# Reading a Binder Interface Change by Change

The target is a helicase associated domain-containing protein from Micrococcales; the stretch shown may be one domain of it.

Target sequence: MRNLKDILAFYETEGRLPTTSERTARQRALGAWLHRRRQDVVSGTLSATYREALSVIPGWEAPSTWRADNETRWHRRLDEVAEYLAAGHGWPRHKGFADEAERILGVWLHVQRISHRQGKLDAARKAKLNESLPGWREGWPRSGGRAARSDLA

Starting design, a 94-residue minibinder: SSSSSSSSSLVRLFIVILALFADDGGDAEDDIDFLRIIFRIAMRKFRAQATTEEEKEEVRASIKKSRSILKEISVALKKKNPEALRSLLKSLAQ

Every structure and every binding outcome below was computed, not measured.

## A42Q

Would you expect A42Q, in the binder's second helix, to loosen the hold on the target? No, the predicted hold is essentially unchanged. In the incumbent, meaning the best design so far, A42 makes no steady contact with the target. The model does not settle on a trustworthy placement for Q42, so its new surroundings can't be read. The likely inference is that little was at stake here, since the small alanine was contributing no contact to lose. The incumbent stays as it was.

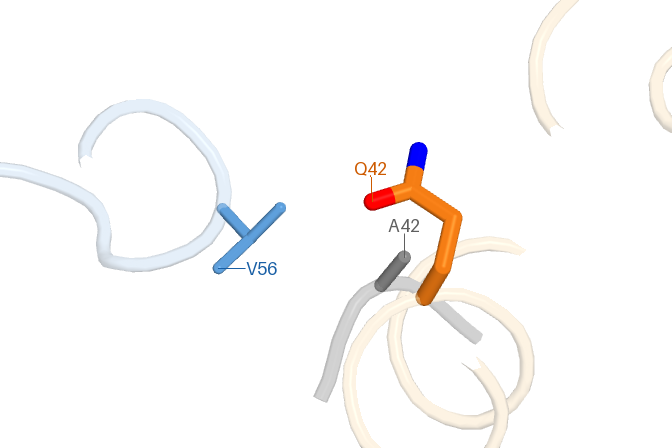
Close-up of A42Q near the target's V56, with the old side chain in gray, the new one in orange and the target residue in blue. Only one of the repeated predictions is pictured each time, with dashes for its possible hydrogen bonds; the text counts only contacts that most of the models share.

## D24N/K45Y

Does D24N/K45Y, one change in a binder loop and one in the second helix, sacrifice binding strength? Yes, some strength is predicted to be lost. Binder D24 only grazes the target's M1, while binder K45 lies against the target's P58. Neither N24 nor Y45 is placed with confidence. Both changes remove a charge, and K45 had the fuller contact, but the two were made together, so the loss can't be assigned to either. This mutant is dropped.

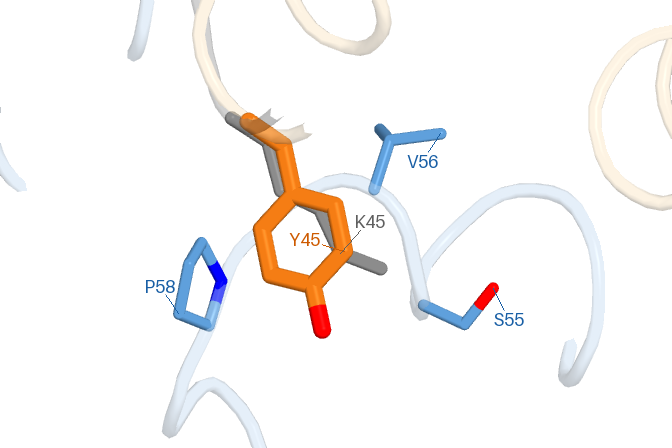
Close-up of K45Y, laid onto the earlier design's pose, with the target's S55, V56 and P58.

## I37W

Tell me plainly whether I37W, in the second helix, helps or harms the binder's binding. It harms it, by prediction. I37 rests against the target's L8 and A9, a greasy side chain meeting greasy neighbours. Tryptophan is also largely hydrophobic but far bulkier, and the model finds no reliable position for it. A reasonable inference is that the space beside L8 and A9 does not readily take so large a side chain. The incumbent keeps I37.

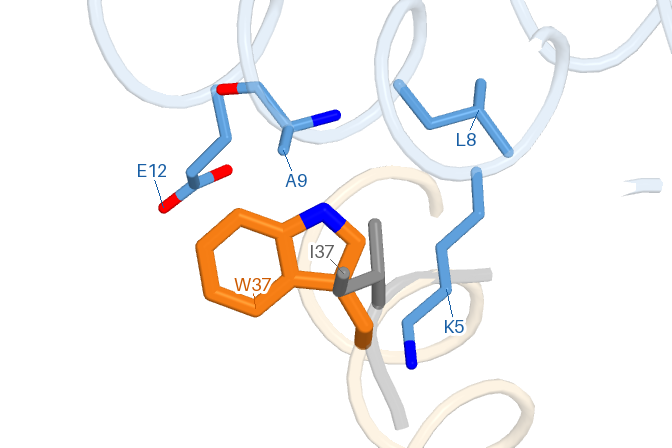
Close-up of I37W with the target's K5, L8, A9 and E12.

## I37L

Would one anticipate the I37L mutant to bind the target less well than the incumbent? No; better binding is predicted. L37 keeps the contacts with the target's L8 and A9 and adds one with its E12. Nearby in the same helix, binder I38 now reaches the target's A53 and V56, and binder A42 touches V56 as well. Leucine is the same size as isoleucine but branches at a different point, so the inference is that shape, rather than added bulk, suits this spot. I37L is carried forward and becomes part of the incumbent.

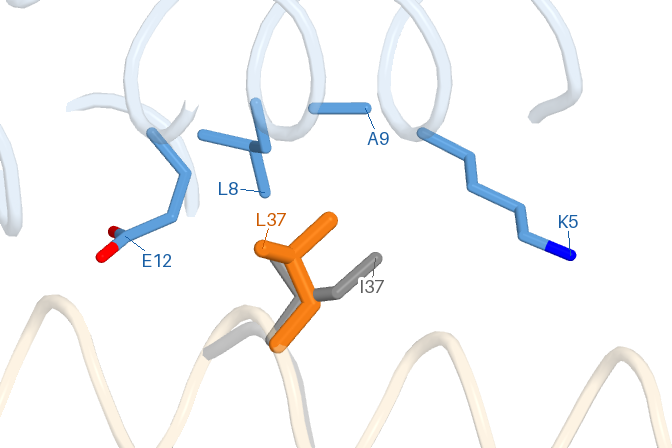
Close-up of I37L, with the old binder laid onto the new pose, beside the target's K5, L8, A9 and E12.

## I41L

Characterise the binding outcome of I41L, one helical turn further along. Improved binding, according to the model. The contacts do not explain why. I41 sits among the target's L8, Y11, E12 and V56, and L41 meets the same four residues. The contacts that binder I38 had just made with A53 and V56 disappear, as does the one between binder A42 and V56. What can be said is that leucine keeps a hydrophobic side chain of equal size in a mostly hydrophobic setting. I41L joins the incumbent.

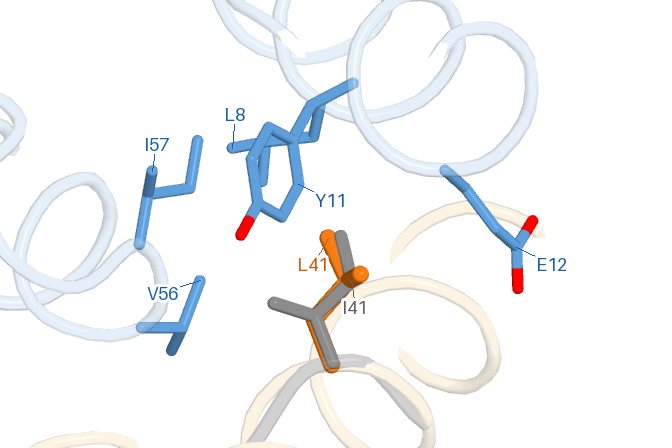
Close-up of I41L with the target's L8, Y11, E12, V56 and I57.

## D31K/D33E

Would you expect D31K/D33E, both in the second helix, to loosen the binder's grip? No, the grip is predicted to tighten. D31 had only a glancing contact with the target's M1, and K31 has no steady contact at all. D33 had merely brushed the target's K5, whereas E33 lies against it and forms a salt bridge. Glutamate carries the same negative charge as aspartate on a longer side chain, which plausibly helps it reach the positive lysine. The contacts point to position 33, though the paired test cannot prove it. Both changes are kept in the new incumbent.

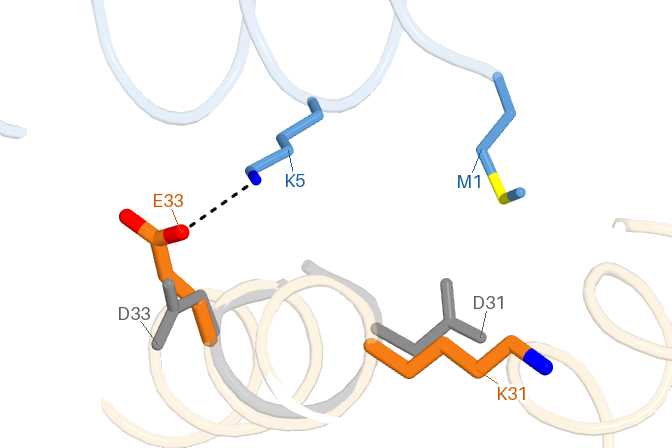
Close-up of D33E and D31K with the target's M1 and K5.

## E33F

Does E33F sacrifice binding strength? Yes, and the predicted loss is large. In the incumbent, E33 pairs its negative charge with the target's positive K5. Phenylalanine has no charge with which to form that salt bridge, and the model gives F33 no dependable placement. Losing the charge pair is the simplest inference for the drop. This single change supports the value of E33 in the present design, although it does not measure how much D33E alone contributed earlier. The incumbent retains E33.

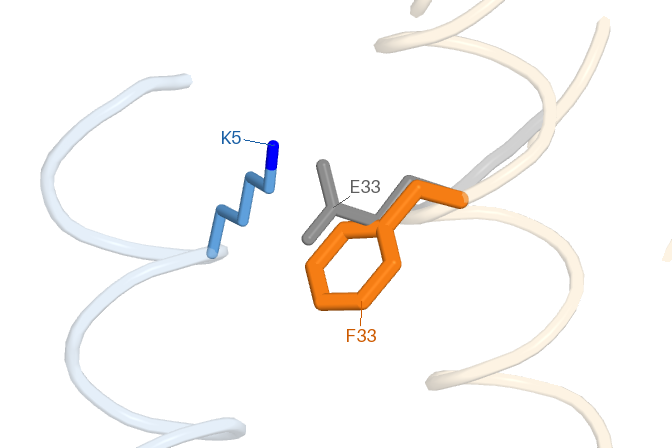
Close-up of E33F, laid onto the earlier design's pose, with the target's K5.

## L13A

Tell me plainly whether L13A, in the binder's first helix, helps or harms binding. Neither, really: the prediction is close to a tie. L13 touches the target's E52, and the much smaller A13 still does. A hydrophobic side chain beside a charged glutamate has no charge to pair with it, so the inference is that trimming it gives up little. The incumbent goes on with L13.

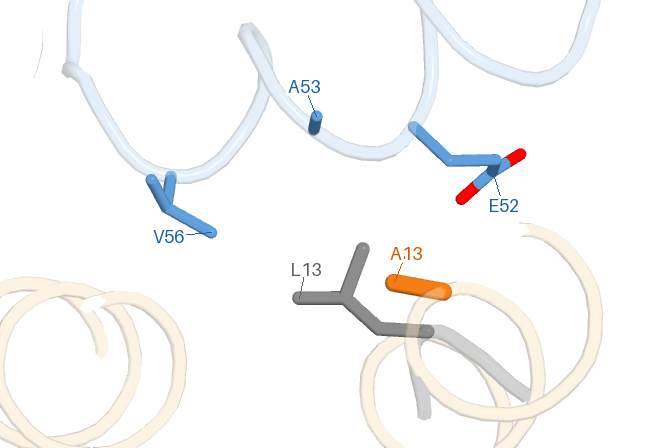
Close-up of L13A with the target's E52, A53 and V56.

## A19T

Would one anticipate the A19T mutant, also altered in the first helix, to bind less well than the incumbent? No, comparable binding is predicted. Neither A19 nor T19 makes a steady contact with the target. Threonine adds a little bulk and a hydroxyl group, but with no target residue in steady reach, a neutral result is unsurprising. A19 remains in the incumbent.

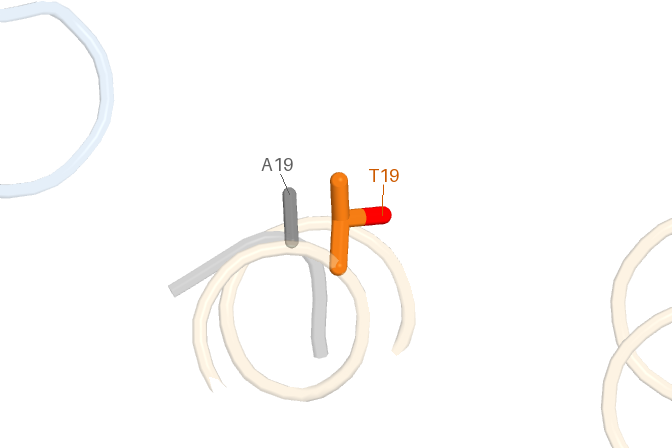
Close-up of A19T, where no target residue is close enough to be drawn.

## D30Q/L41V

Characterise the binding outcome of D30Q/L41V, two changes in the second helix. Impaired binding, by the model's estimate. D30 and Q30 both just graze the target's K5, but the glutamine has no negative charge to offer that lysine. V41 still meets the target's L8, Y11 and V56 but no longer E12, as might be expected of a shorter side chain. Other contacts appear: binder L13 with V56, L37 with K5, and I38 with A53. These gains evidently do not make up the difference, and the pair leaves open which change costs more. The incumbent is unchanged.

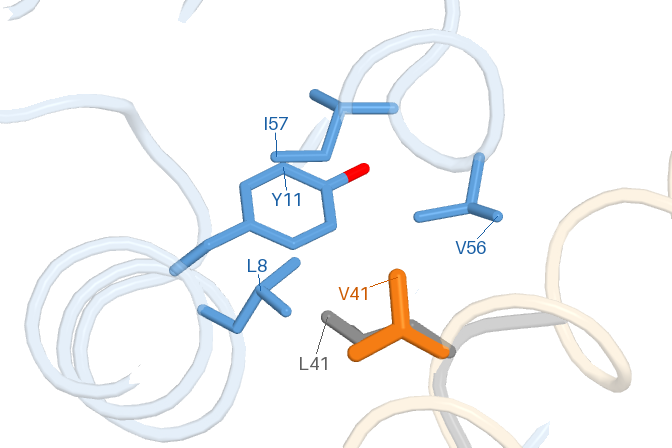
Close-up of L41V, with the old binder laid onto the new pose, beside the target's L8, Y11, V56 and I57.

## L41M

Would you expect L41M to loosen the binder's hold? Yes, it is predicted to loosen it severely. L41 nestles among the target's L8, Y11, E12 and V56, while M41 has no placement the model trusts. Methionine is hydrophobic too, so greasiness alone cannot be what this position needs. Its side chain is longer and more flexible than leucine's, which may matter, but the contacts do not settle the question. L41 stays.

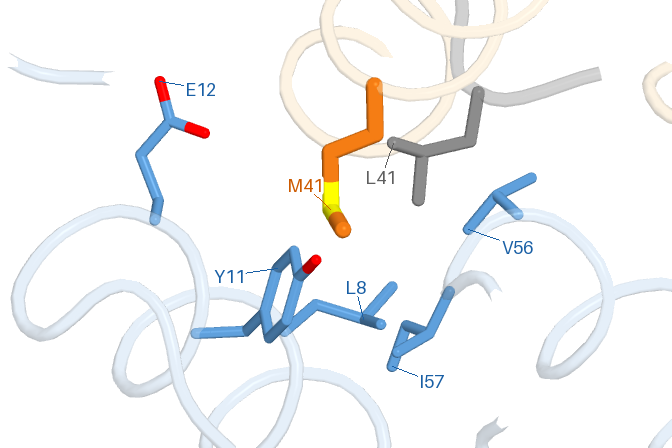
Close-up of L41M with the target's L8, Y11, E12, V56 and I57.

## L20I/K78L

Does L20I/K78L, one change in the first helix and one in the third, sacrifice binding strength? No, strength is predicted to improve. L20 touches the target's M1 and T49; I20 keeps only M1. Position 78 has no steady target contact before or after. The gains lie elsewhere: binder I15 now meets the target's A48, V16 meets A53, and the backbone of D30 hydrogen-bonds to K5. A small resettling of the binder could account for this, but neither change can claim the credit alone. Both enter the incumbent.

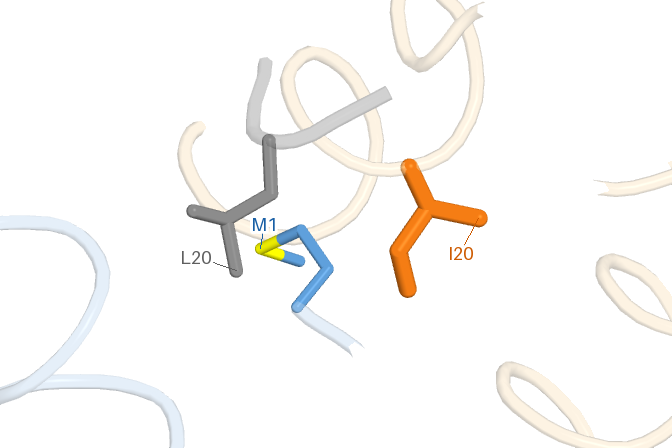
Close-up of L20I, with the old binder laid onto the new pose, beside the target's M1.

## A19T/A48Q

Tell me plainly whether A19T/A48Q, in the first and second helices, helps or harms binding. It harms it, the model predicts. A19 now grazes the target's M1 and T49, and T19 grazes T49 alone. A48 has no steady contact, while Q48 brushes P58. Meanwhile, the contact between binder I15 and A48 of the target is lost, along with the hydrogen bond from D30's backbone to K5. Those losses fit the poorer result without showing which change brings them about. A19T alone was neutral in an earlier incumbent, so context or the partner may matter. Neither change is kept.

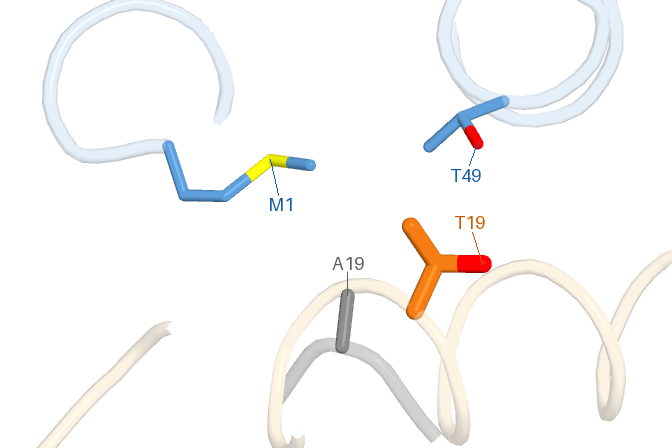
Close-up of A19T, with the old binder laid onto the new pose, beside the target's M1 and T49.

## L13A/K90Q

Would one anticipate the L13A/K90Q mutant, changed in the first and fourth helices, to bind less well than the incumbent? Yes, weaker binding is predicted. L13 has slight contact with the target's E52 and V56, and A13 has none that holds. Position 90 lacks steady target contact in either form. The D30 backbone hydrogen bond to K5 vanishes, as does the contact between binder I38 and L8. L13A by itself was close to neutral earlier, so this result cannot be pinned on it. The incumbent keeps L13 and K90.

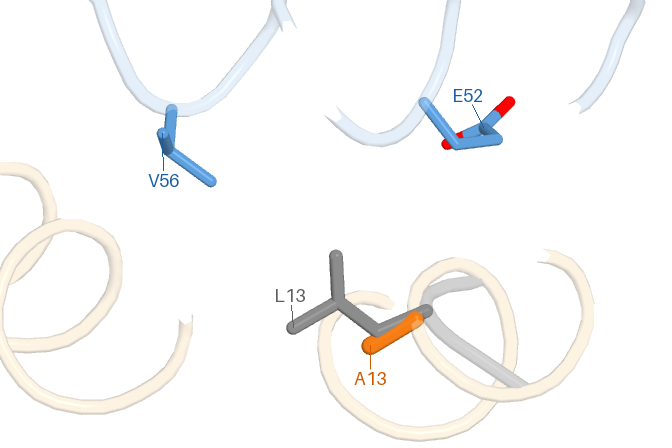
Close-up of L13A with the target's E52 and V56.

## I38L/A42I

Characterise the binding outcome of I38L/A42I, both in the second helix. Unchanged binding, or near enough, is the prediction. I38 rests on the target's L8, whereas L38 turns up against V56. A42 only grazes V56, and the larger I42 makes fuller contact with it. One hydrophobic contact is traded for others, which plausibly leaves the balance level. The pair is not carried forward.

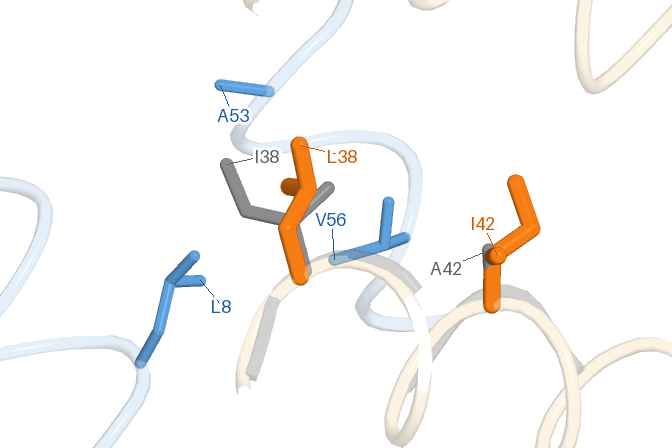
Close-up of I38L and A42I with the target's L8, A53 and V56.

## L41K/R44M

Would you expect L41K/R44M, again in the second helix, to loosen the hold on the target? Yes, very markedly, by prediction. L41 has its four familiar neighbours, L8, Y11, E12 and V56, and R44 lightly touches Y11 and E12. Neither K41 nor M44 is confidently placed. A charged lysine is a poor match for the hydrophobic L8 and V56, which is a likely part of the trouble, though R44M also removes a positive charge near E12. The shares can't be separated. The incumbent stands.

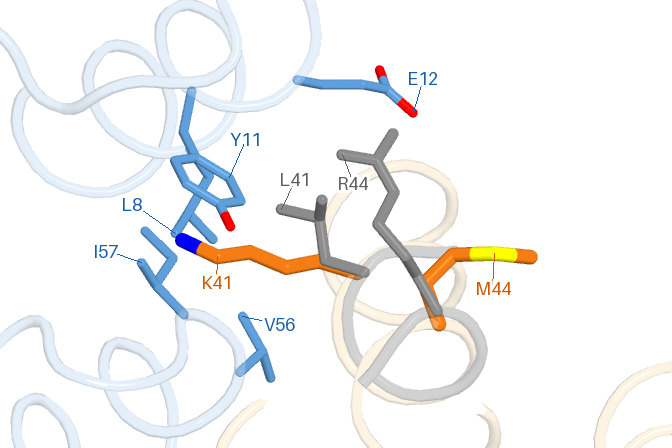
Close-up of L41K and R44M, laid onto the earlier design's pose, with the target's L8, Y11, E12, V56 and I57.

## A48Q

Does A48Q on its own sacrifice binding strength? No, strength is predicted to be about the same. A48 makes no steady contact with the target, and Q48 gains only a light touch on P58. Binder I38 loses its contact with L8. The longer, polar side chain seems to find little to do at this edge, a modest inference from a modest contact. The incumbent is left as it was.

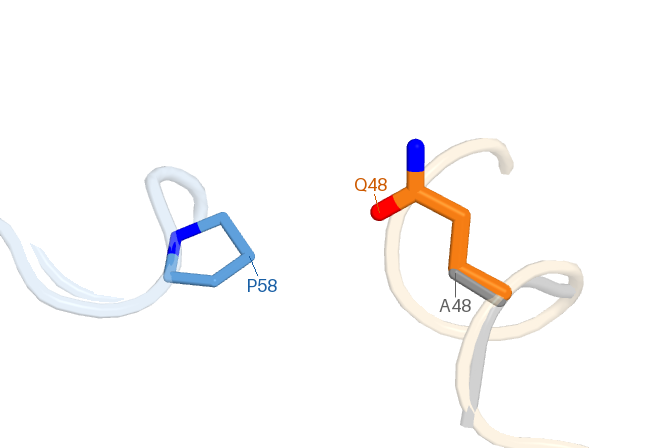
Close-up of A48Q with the target's P58.

## The Final Design

The best design overall is the L20I/K78L mutant, which also carries I37L, I41L and D31K/D33E. It is predicted to bind far better than the starting design, and its modelled interface is confident.

Final design: SSSSSSSSSLVRLFIVILAIFADDGGDAEDKIEFLRLIFRLAMRKFRAQATTEEEKEEVRASIKKSRSILKEISVALLKKNPEALRSLLKSLAQ

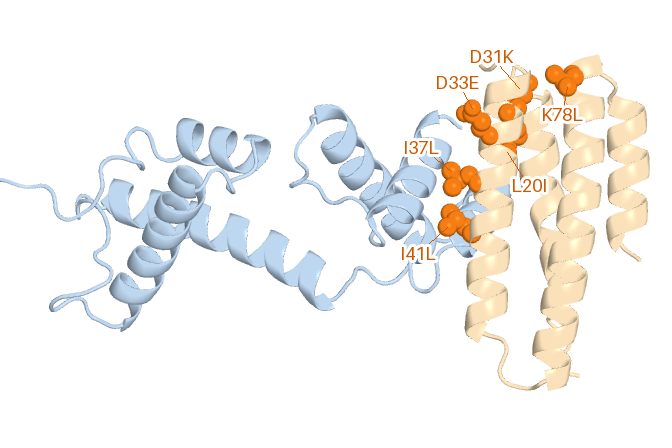
The whole final complex, with the target in pale blue, the binder in pale orange and the side chains that differ from the start as orange spheres.

## What This Target Wants from a Binder

The predictions favor a second helix that sets hydrophobic side chains against the target's L8 and V56 and places charges at the rim. Positions 37 and 41 are the clearest cases. Leucine beats isoleucine at both; tryptophan at 37 and methionine at 41 are predicted to do worse, so shape matters as well as greasiness. Valine and lysine at 41 also fared badly, but each came with a second change.

Position 33 wants a negative charge facing the target's K5. Glutamate serves well there, and replacing it with phenylalanine is costly. R40 forms a salt bridge with E12, and F34 lies against M1, L4 and K5; neither was varied, so their importance is inferred from contacts alone. K45 hydrogen-bonds through its side chain to the backbone of S55 and lies against V56 and P58. Keeping it is the cautious choice, since its only replacement came paired with D24N.

In the first helix, small hydrophobic contacts with A48, E52, A53 and M1 support the interface. Isoleucine at 20 belongs to the best design, though its own share is unproven. Position 13 tolerates alanine in one setting, while 19, 42 and 48 offer little from the single changes tried. Above all, avoid bulk at 37, loss of charge at 33, and departures from leucine at 41.